# Substitutions in a minibinder against a bacterial Ig-like domain-containing protein

The target was a bacterial Ig-like domain-containing protein from Planococcaceae.

Target sequence: MNYRKLIGLLMISTLSLTACIGQDPTTLEKESAFNDLPSEFQKQGAAVRISSEQETYSLPIEQIHLVIENSGSKEIGFSAAIYLEKLEEDDWYQIPYKNLGFTDAEIGIAVGETYIDEVPIDMLHYQLQEGTYRIMKSFHTGSARKMLAAEFEIE

Starting binder sequence: MPLRFTVKIFVEDKEVEIKLEVDENGNIRLLTKPPKPIKGADYKVIIYPENEELISSEKDLVPPDLLKNIVFNLKKILKGEKGMEVEVKPR

Co-folded model of the target and the binder:
Amino acid sequence: MNYRKLIGLLMISTLSLTACIGQDPTTLEKESAFNDLPSEFQKQGAAVRISSEQETYSLPIEQIHLVIENSGSKEIGFSAAIYLEKLEEDDWYQIPYKNLGFTDAEIGIAVGETYIDEVPIDMLHYQLQEGTYRIMKSFHTGSARKMLAAEFEIE
Amino acid sequence: MPLRFTVKIFVEDKEVEIKLEVDENGNIRLLTKPPKPIKGADYKVIIYPENEELISSEKDLVPPDLLKNIVFNLKKILKGEKGMEVEVKPR
């Protein structure tokens, strides 16, 4: 946006408040960029498998964890980024965060290591409901990158 | 303008300092290289805001949601799952 062309300061304030505050955090608007996603990746000796710590959760939920297992012969890389999506009528939808961003700093998982990754559910801009969800995370080894997902249910 | 922070990290009687910035979208850029994580270690981190608008605030030195963002990312970088004590101090 070109700030010098927004001399109408009154409209900026009004538009910002109206556009943001009215949204109900029980609805999801943005479809996933992905269809089906695998829960494991294997290439040239690298292998990683992910799963949700629990297959089913009951409300209220205190913690959701992603279990990451390096079952290959090479170190696997990832970053802090972790995403949650919900299945609605056969399509996956993105669950937004309030004010969470991520560093791009690389984190490694050594051969044979299991890493427990926290899903920051207290920072979601969405009220968790019963349904089918997936935790998404991107992994890399060398130049290869792969988005993986682990499904779970909330009942 | 990005918000800037100095973070002192204490682990196993050692101290390492890193610097980071948080942009308008909450994304974090490390300005210095973080220390190698020590799995299972207990960490203490002290977060020092550098921007005047944060230092002079009458409320929190770091707004709660912003603090949660920084802490979440630090936990990931350091692999400090349960063993991270966090303080916020003026410079």

All structures and binding outcomes below were predicted by computation, and none was measured.

## 1. D23L

With D23L applied, binding was predicted to be enhanced. Neither Asp23 nor its leucine replacement, in the binder's second strand, made steady contact with the target. Elsewhere, binder Ile77 lost its packing against target Thr103 and Ala105, so the contacts did not explain the gain. This variant became the current lead.

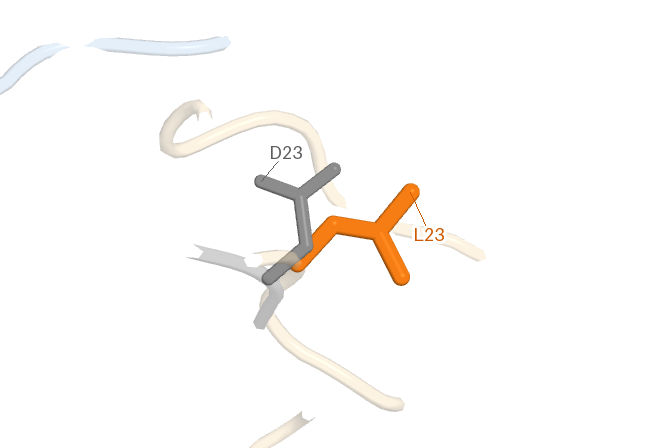
Close-up of D23L, with the old side chain gray and the new one orange; target residues, blue in these views, are too distant to be drawn. Only one of the repeated predictions is pictured each time, with dashes for its possible hydrogen bonds; some don't hold up in repeat predictions, and the text doesn't count them.

## 2. L30F + F72A + K79L

The computed effect of L30F + F72A + K79L was severely detrimental, and the complex could not be modelled reliably. In the current lead, Leu30 of the third strand only grazed the target, but Phe72 of the second helix lay against target Leu100, Phe102 and Pro120. Binder Lys79, in a loop, engaged target Gly108, Glu113 and Tyr115. Removing an aromatic ring and a salt-bridging charge could each have been costly, but their effects were not separable. The variant was discarded.

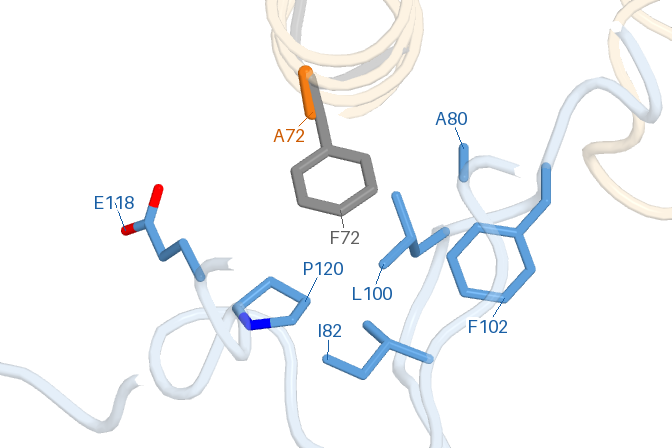
F72A near target Leu100, Phe102 and Pro120, with the variant laid onto the earlier design's pose.

## 3. I28W

Once I28W was introduced, the design became a much weaker binder in the prediction. Ile28, in the third strand, had hydrogen-bonded through its backbone to target Phe102 and Thr103. Tryptophan still touched Thr103 but kept only the bond to Phe102. Binder Asn69 also lost its bond to target Gly101, while binder Lys76 gained one to target Ala80 but approached the like-charged target Lys137. The bulky indole probably disturbed the fit along the target loop, and it was not kept.

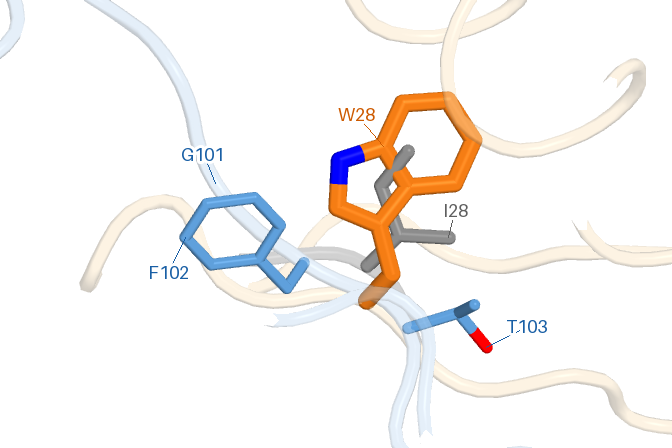
I28W beside target Gly101, Phe102 and Thr103.

## 4. N69F

N69F amounted to a large downgrade in predicted binding. Asn69, in the second helix, had touched target Leu100 and hydrogen-bonded to the backbone of target Gly101. Phenylalanine contacted both and reached target Met123, but could not supply that bond. The backbone bond between binder Ile28 and target Phe102 also disappeared, and binder Phe72 shifted from target Leu100 toward Met123. Extra hydrophobic surface apparently made a poor exchange for polar contacts, and Asn69 stayed.

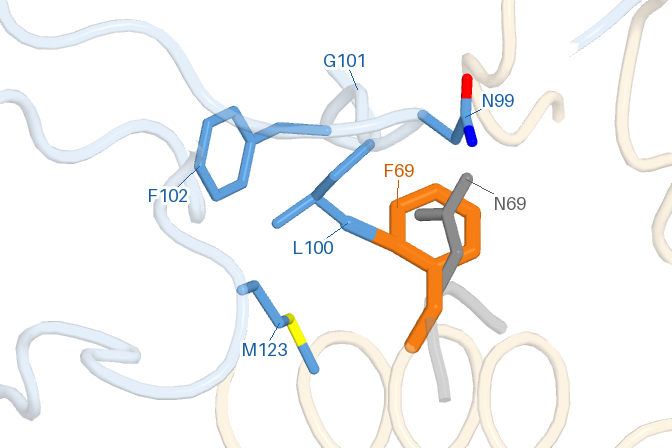
N69F among target Asn99, Leu100, Gly101, Phe102 and Met123.

## 5. R4K + K76Q + E81P

With R4K + K76Q + E81P applied, modelled binding improved. In the second helix, Gln76 preserved the contact of Lys76 with target Ala80, replaced its salt bridge to target Asp117 with a hydrogen bond, and gave up its bond to target Glu118. Binder position 4 had no steady target contact before or after, and Pro81 lost the faint contact of Glu81 with target Tyr115.

Nearby, binder Lys79 gained packing against target Ile107, and the backbone of binder Gly80 bonded to Tyr115. The binder loop may have settled more closely, although no single substitution could be credited. All three were carried forward.

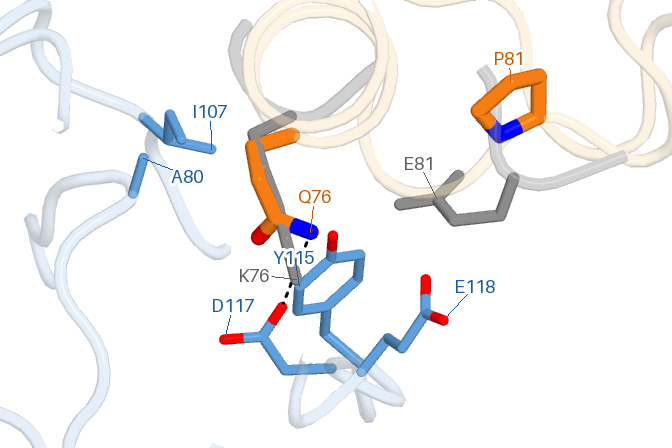
K76Q and E81P with target Ala80, Ile107, Tyr115, Asp117 and Glu118.

## 6. N73L

The predicted effect of N73L was strongly detrimental, leaving no trustworthy placement of the binder. Asn73, in the second helix, had hydrogen-bonded to the backbone of target Gly101 and Thr103 while resting against target Phe102 and Thr103. Leucine is similar in size but lacks the amide, which suggested that filling the space was insufficient. The current lead was retained.

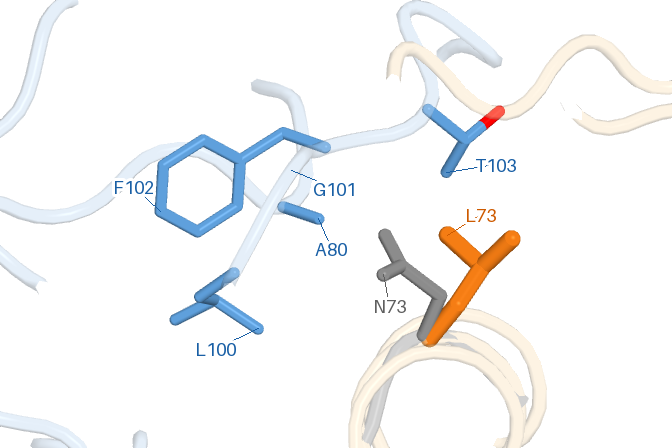
N73L near target Gly101, Phe102 and Thr103, with the variant laid onto the earlier design's pose.

## 7. N27G + F72I + K79R

Once N27G + F72I + K79R was introduced, expected binding fell sharply and the binder's position became uncertain. Glycine removed the Asn27 side chain, which had bonded to the backbone of target Phe102. Isoleucine replaced the Phe72 ring with a shorter, branched group. Arginine preserved the charge that Lys79 offered target Glu113, but altered its geometry. Any of these might have contributed, and none was kept.

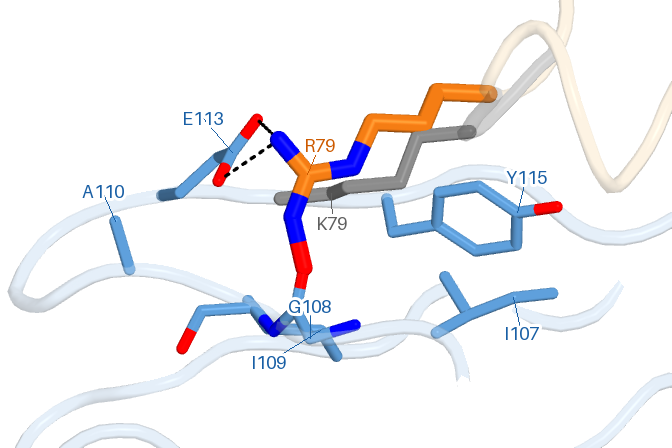
K79R near target Ile107, Gly108, Glu113 and Tyr115.

## 8. G26N

G26N was an upgrade to predicted binding. In the current lead, Gly26 of the third strand only brushed target Gly101 and Phe102. Asparagine added a side chain that settled against target Asn99 and Leu100. It probably helped by extending the contact surface along the same target loop, and the variant became the current lead.

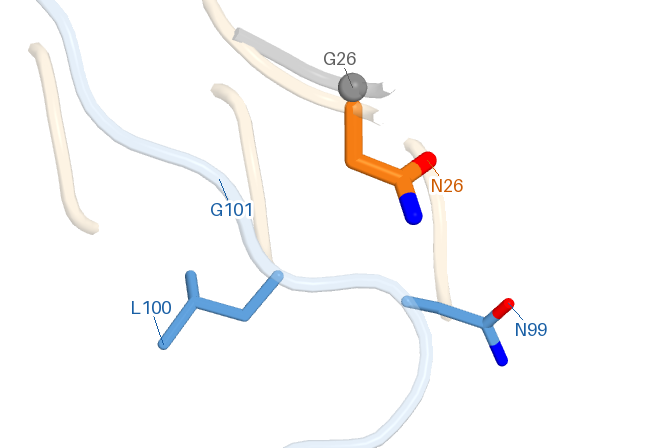
G26N beside target Asn99, Leu100 and Gly101.

## 9. N27R + I28V + F72Y

With N27R + I28V + F72Y applied, binding was presumably reduced. Arg27 formed a salt bridge with target Asp104 in place of the bond from Asn27 to target Phe102. Val28 held on to target Thr103 but lost the backbone bond to Phe102. Tyr72 preserved the ring's packing and added bonds to the backbone of target Ala80 and Glu118, while binder Asn26 gained a backbone bond to target Gly101. These additions apparently did not offset the loosened hold on Phe102, and the variant was set aside.

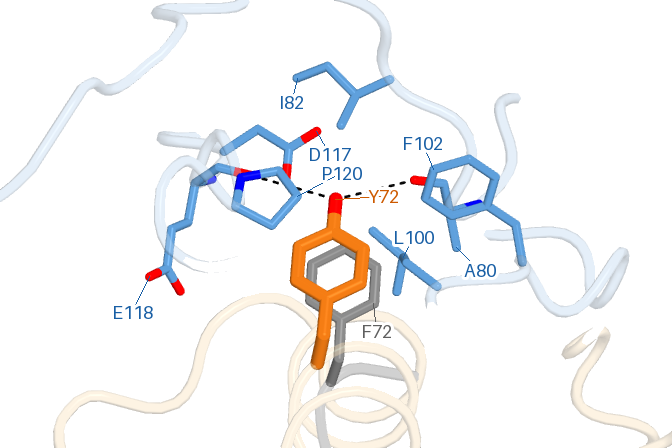
F72Y with target Ala80, Leu100, Phe102, Glu118 and Pro120.

## 10. N73L

The computed effect of N73L, now in the lead containing Asn26, was again severely detrimental. This time a complex could be modelled, in which Leu73 touched only target Thr103 and both hydrogen bonds of Asn73 were gone. Binder Asn26 and Ile28 lost packing against target Leu100 and Thr103, respectively. New bonds to target Asn99 and a salt bridge from binder Lys75 to target Glu118 evidently did not compensate. Asn73 was retained.

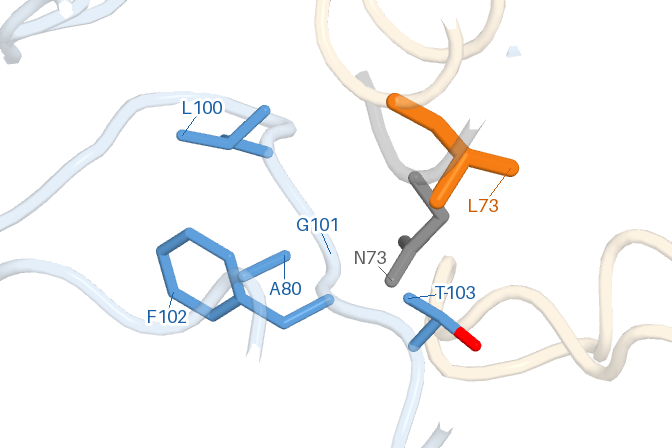
N73L with target Leu100, Gly101, Phe102 and Thr103.

## 11. I77L

Once I77L was introduced, the design was predicted to bind neither appreciably more tightly nor more weakly. Ile77, in the second helix, was again resting against target Thr103 in the current lead, and leucine did the same. This contact seemed indifferent to where the aliphatic chain branched. The current lead was unchanged.

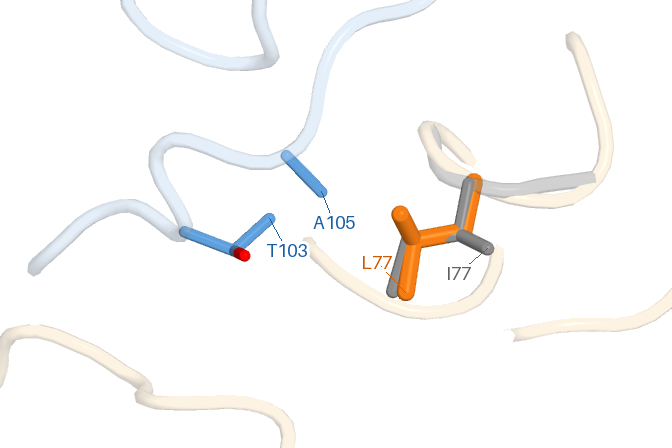
I77L beside target Thr103 and Ala105.

## 12. F72W + K75L + G80P

F72W + K75L + G80P was a major downgrade to modelled binding. Trp72 touched the same target residues as Phe72, and Leu75 lost only the marginal contacts of Lys75. Pro80, however, lacked the backbone bond from Gly80 to target Tyr115. Binder Ile28, Gln76 and Lys79 also lost interactions with target Thr103, Asp117 and Ile107, respectively. Proline may have distorted the binder loop, or the larger ring may have displaced the helix. The variant was rejected.

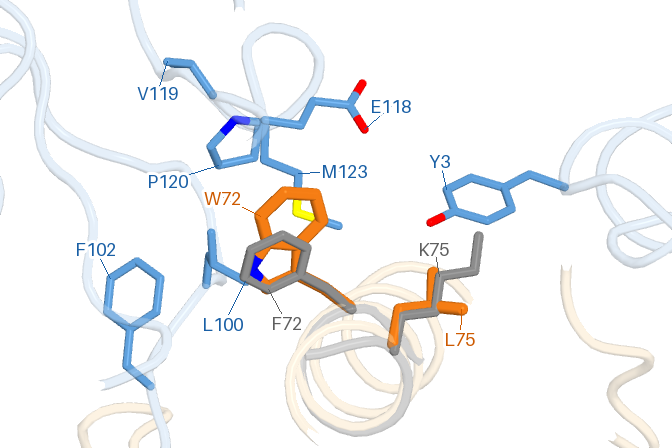
F72W and K75L near target Leu100, Phe102, Glu118 and Pro120, with the old binder laid onto the new pose.

## 13. F72Y

With F72Y applied alone, predicted binding was roughly maintained. Tyrosine kept the contacts with target Leu100, Phe102 and Pro120 and added a hydrogen bond to the backbone of target Ala80. That bond may merely have repaid the cost of removing water from the hydroxyl. The result suggested that the loss in variant 9 arose from the substitutions at binder positions 27 and 28. Phe72 remained in the current lead.

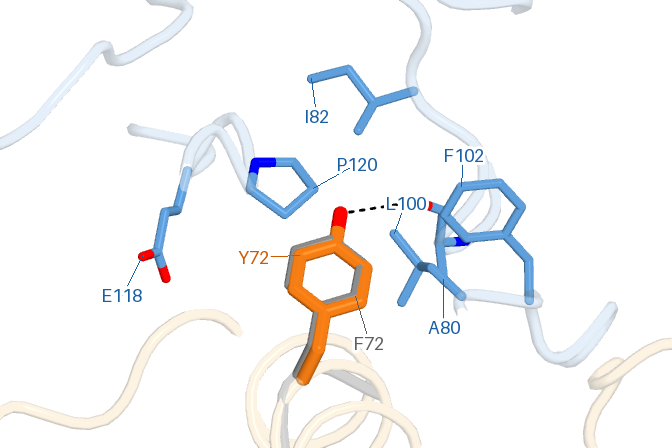
F72Y among target Ala80, Leu100, Phe102 and Pro120.

## 14. F72Y + K75W + K79Y

The effect of F72Y + K75W + K79Y on predicted binding was detrimental. Tyr72 behaved as it had alone, and Trp75 found no steady partner. Tyr79 still lay against target Ile107 and Tyr115, but exchanged the salt bridge with target Glu113 for a hydrogen bond and lost the bond to target Gly108. Binder Gly80 also released Tyr115. Since F72Y alone was neutral, the other substitutions were implicated, with position 79 the likelier cause. None was carried forward.

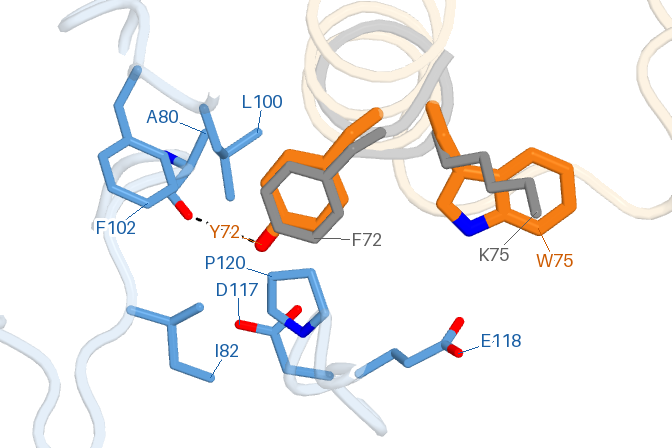
F72Y and K75W near target Leu100, Phe102, Glu118 and Pro120.

## 15. N73T

Once N73T was introduced, the design became a far weaker binder in the model. Like leucine, threonine touched only target Thr103 and made neither bond to the target backbone. Binder Asn26 gained a bond to target Asn99 but left Leu100, and binder Gly80 lost its bond to target Tyr115. Polarity alone thus seemed insufficient at position 73, where the reach and geometry of the amide probably mattered. The substitution was dropped.

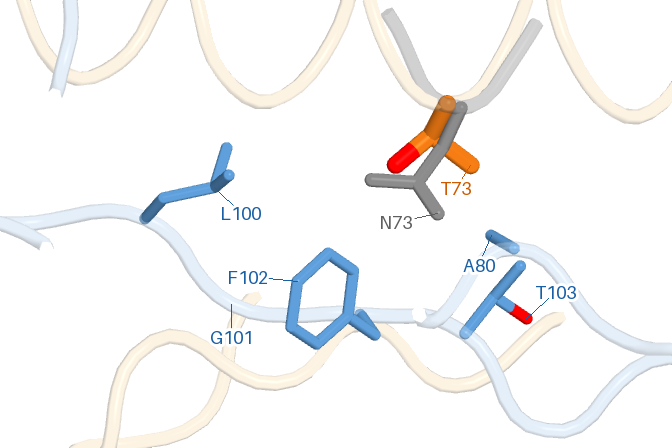
N73T beside target Gly101, Phe102 and Thr103.

## 16. F72K + Q76W + K79D

F72K + Q76W + K79D was a steep downgrade in expected binding and yielded no dependable complex. On the earlier pose, Lys72 would bring a charge into a hydrophobic patch, Trp76 would replace the amide bonded to target Asp117, and Asp79 would face the like-charged target Glu113. Each was a plausible liability, but none was isolated. The current lead stood.

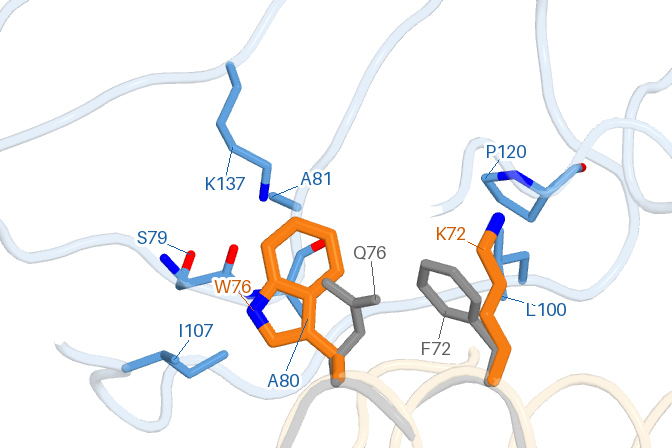
Q76W and F72K near target Ala80, Leu100, Pro120 and Lys137, with the variant laid onto the earlier design's pose.

## 17. K68H + K75Y + K79Y

With K68H + K75Y + K79Y applied, binding was predicted to be greatly reduced. His68, in the second helix, kept the contact of Lys68 with target Met123 and added a hydrogen bond to target Asp122. Tyr75 only skimmed the target. Tyr79 retained contacts with target Ile107, Gly108 and Tyr115 but lost the salt bridge to Glu113, and binder Gly80 again lost its bond to Tyr115. Those losses echoed variant 14, although the contacts did not clearly explain the larger decline. The variant was not adopted.

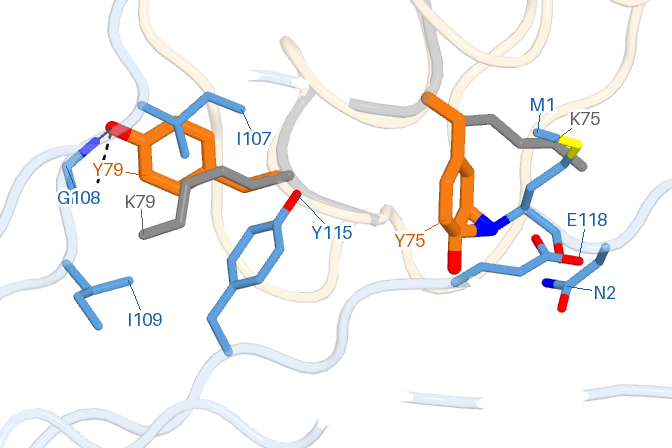
K79Y and K75Y near target Ile107, Gly108, Tyr115 and Glu118.

## The final design and what the predictions favor

The best design was variant 8, carrying R4K + D23L + G26N + K76Q + E81P. Its interface was modelled with confidence, and its predicted binding was far better than that of the starting binder.

Final sequence: MPLKFTVKIFVEDKEVEIKLEVLENNNIRLLTKPPKPIKGADYKVIIYPENEELISSEKDLVPPDLLKNIVFNLKQILKGPKGMEVEVKPR

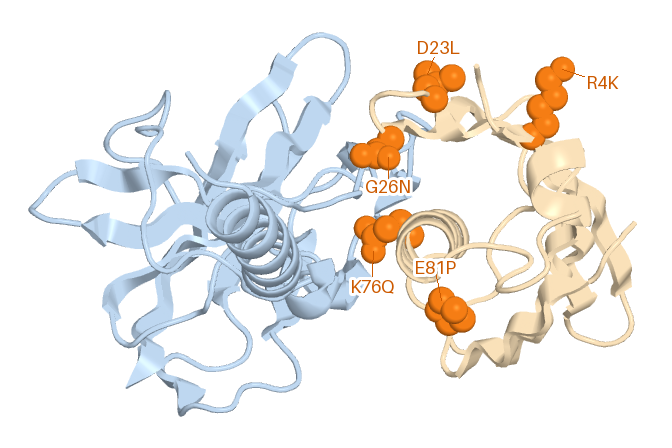
The final complex, with the target pale blue, the binder pale orange and side chains that differ from the start shown as orange spheres.

The predictions favored a close fit to the target loop from Asn99 to Thr103, whose backbone offered hydrogen-bonding partners. Binder Asn73 was the best-supported requirement, since neither leucine nor threonine could replace it. Asn69 and Ile28 were preferred to large aromatics, Asn27 added a bond to the loop, and asparagine at position 26 outperformed glycine. Binder position 77 accepted isoleucine or leucine.

The target patch of Leu100, Phe102 and Pro120 suited phenylalanine or tyrosine at binder position 72. Other residues there fared badly, though only in combinations. Evidence from combined substitutions also favored Gln76 facing target Asp117, Lys79 pairing with target Glu113, and Gly80 bonding to target Tyr115.

Above all, the predictions argued against adding bulk at binder positions 28 and 69, or trading hydrogen bonds to the target backbone for hydrophobic surface.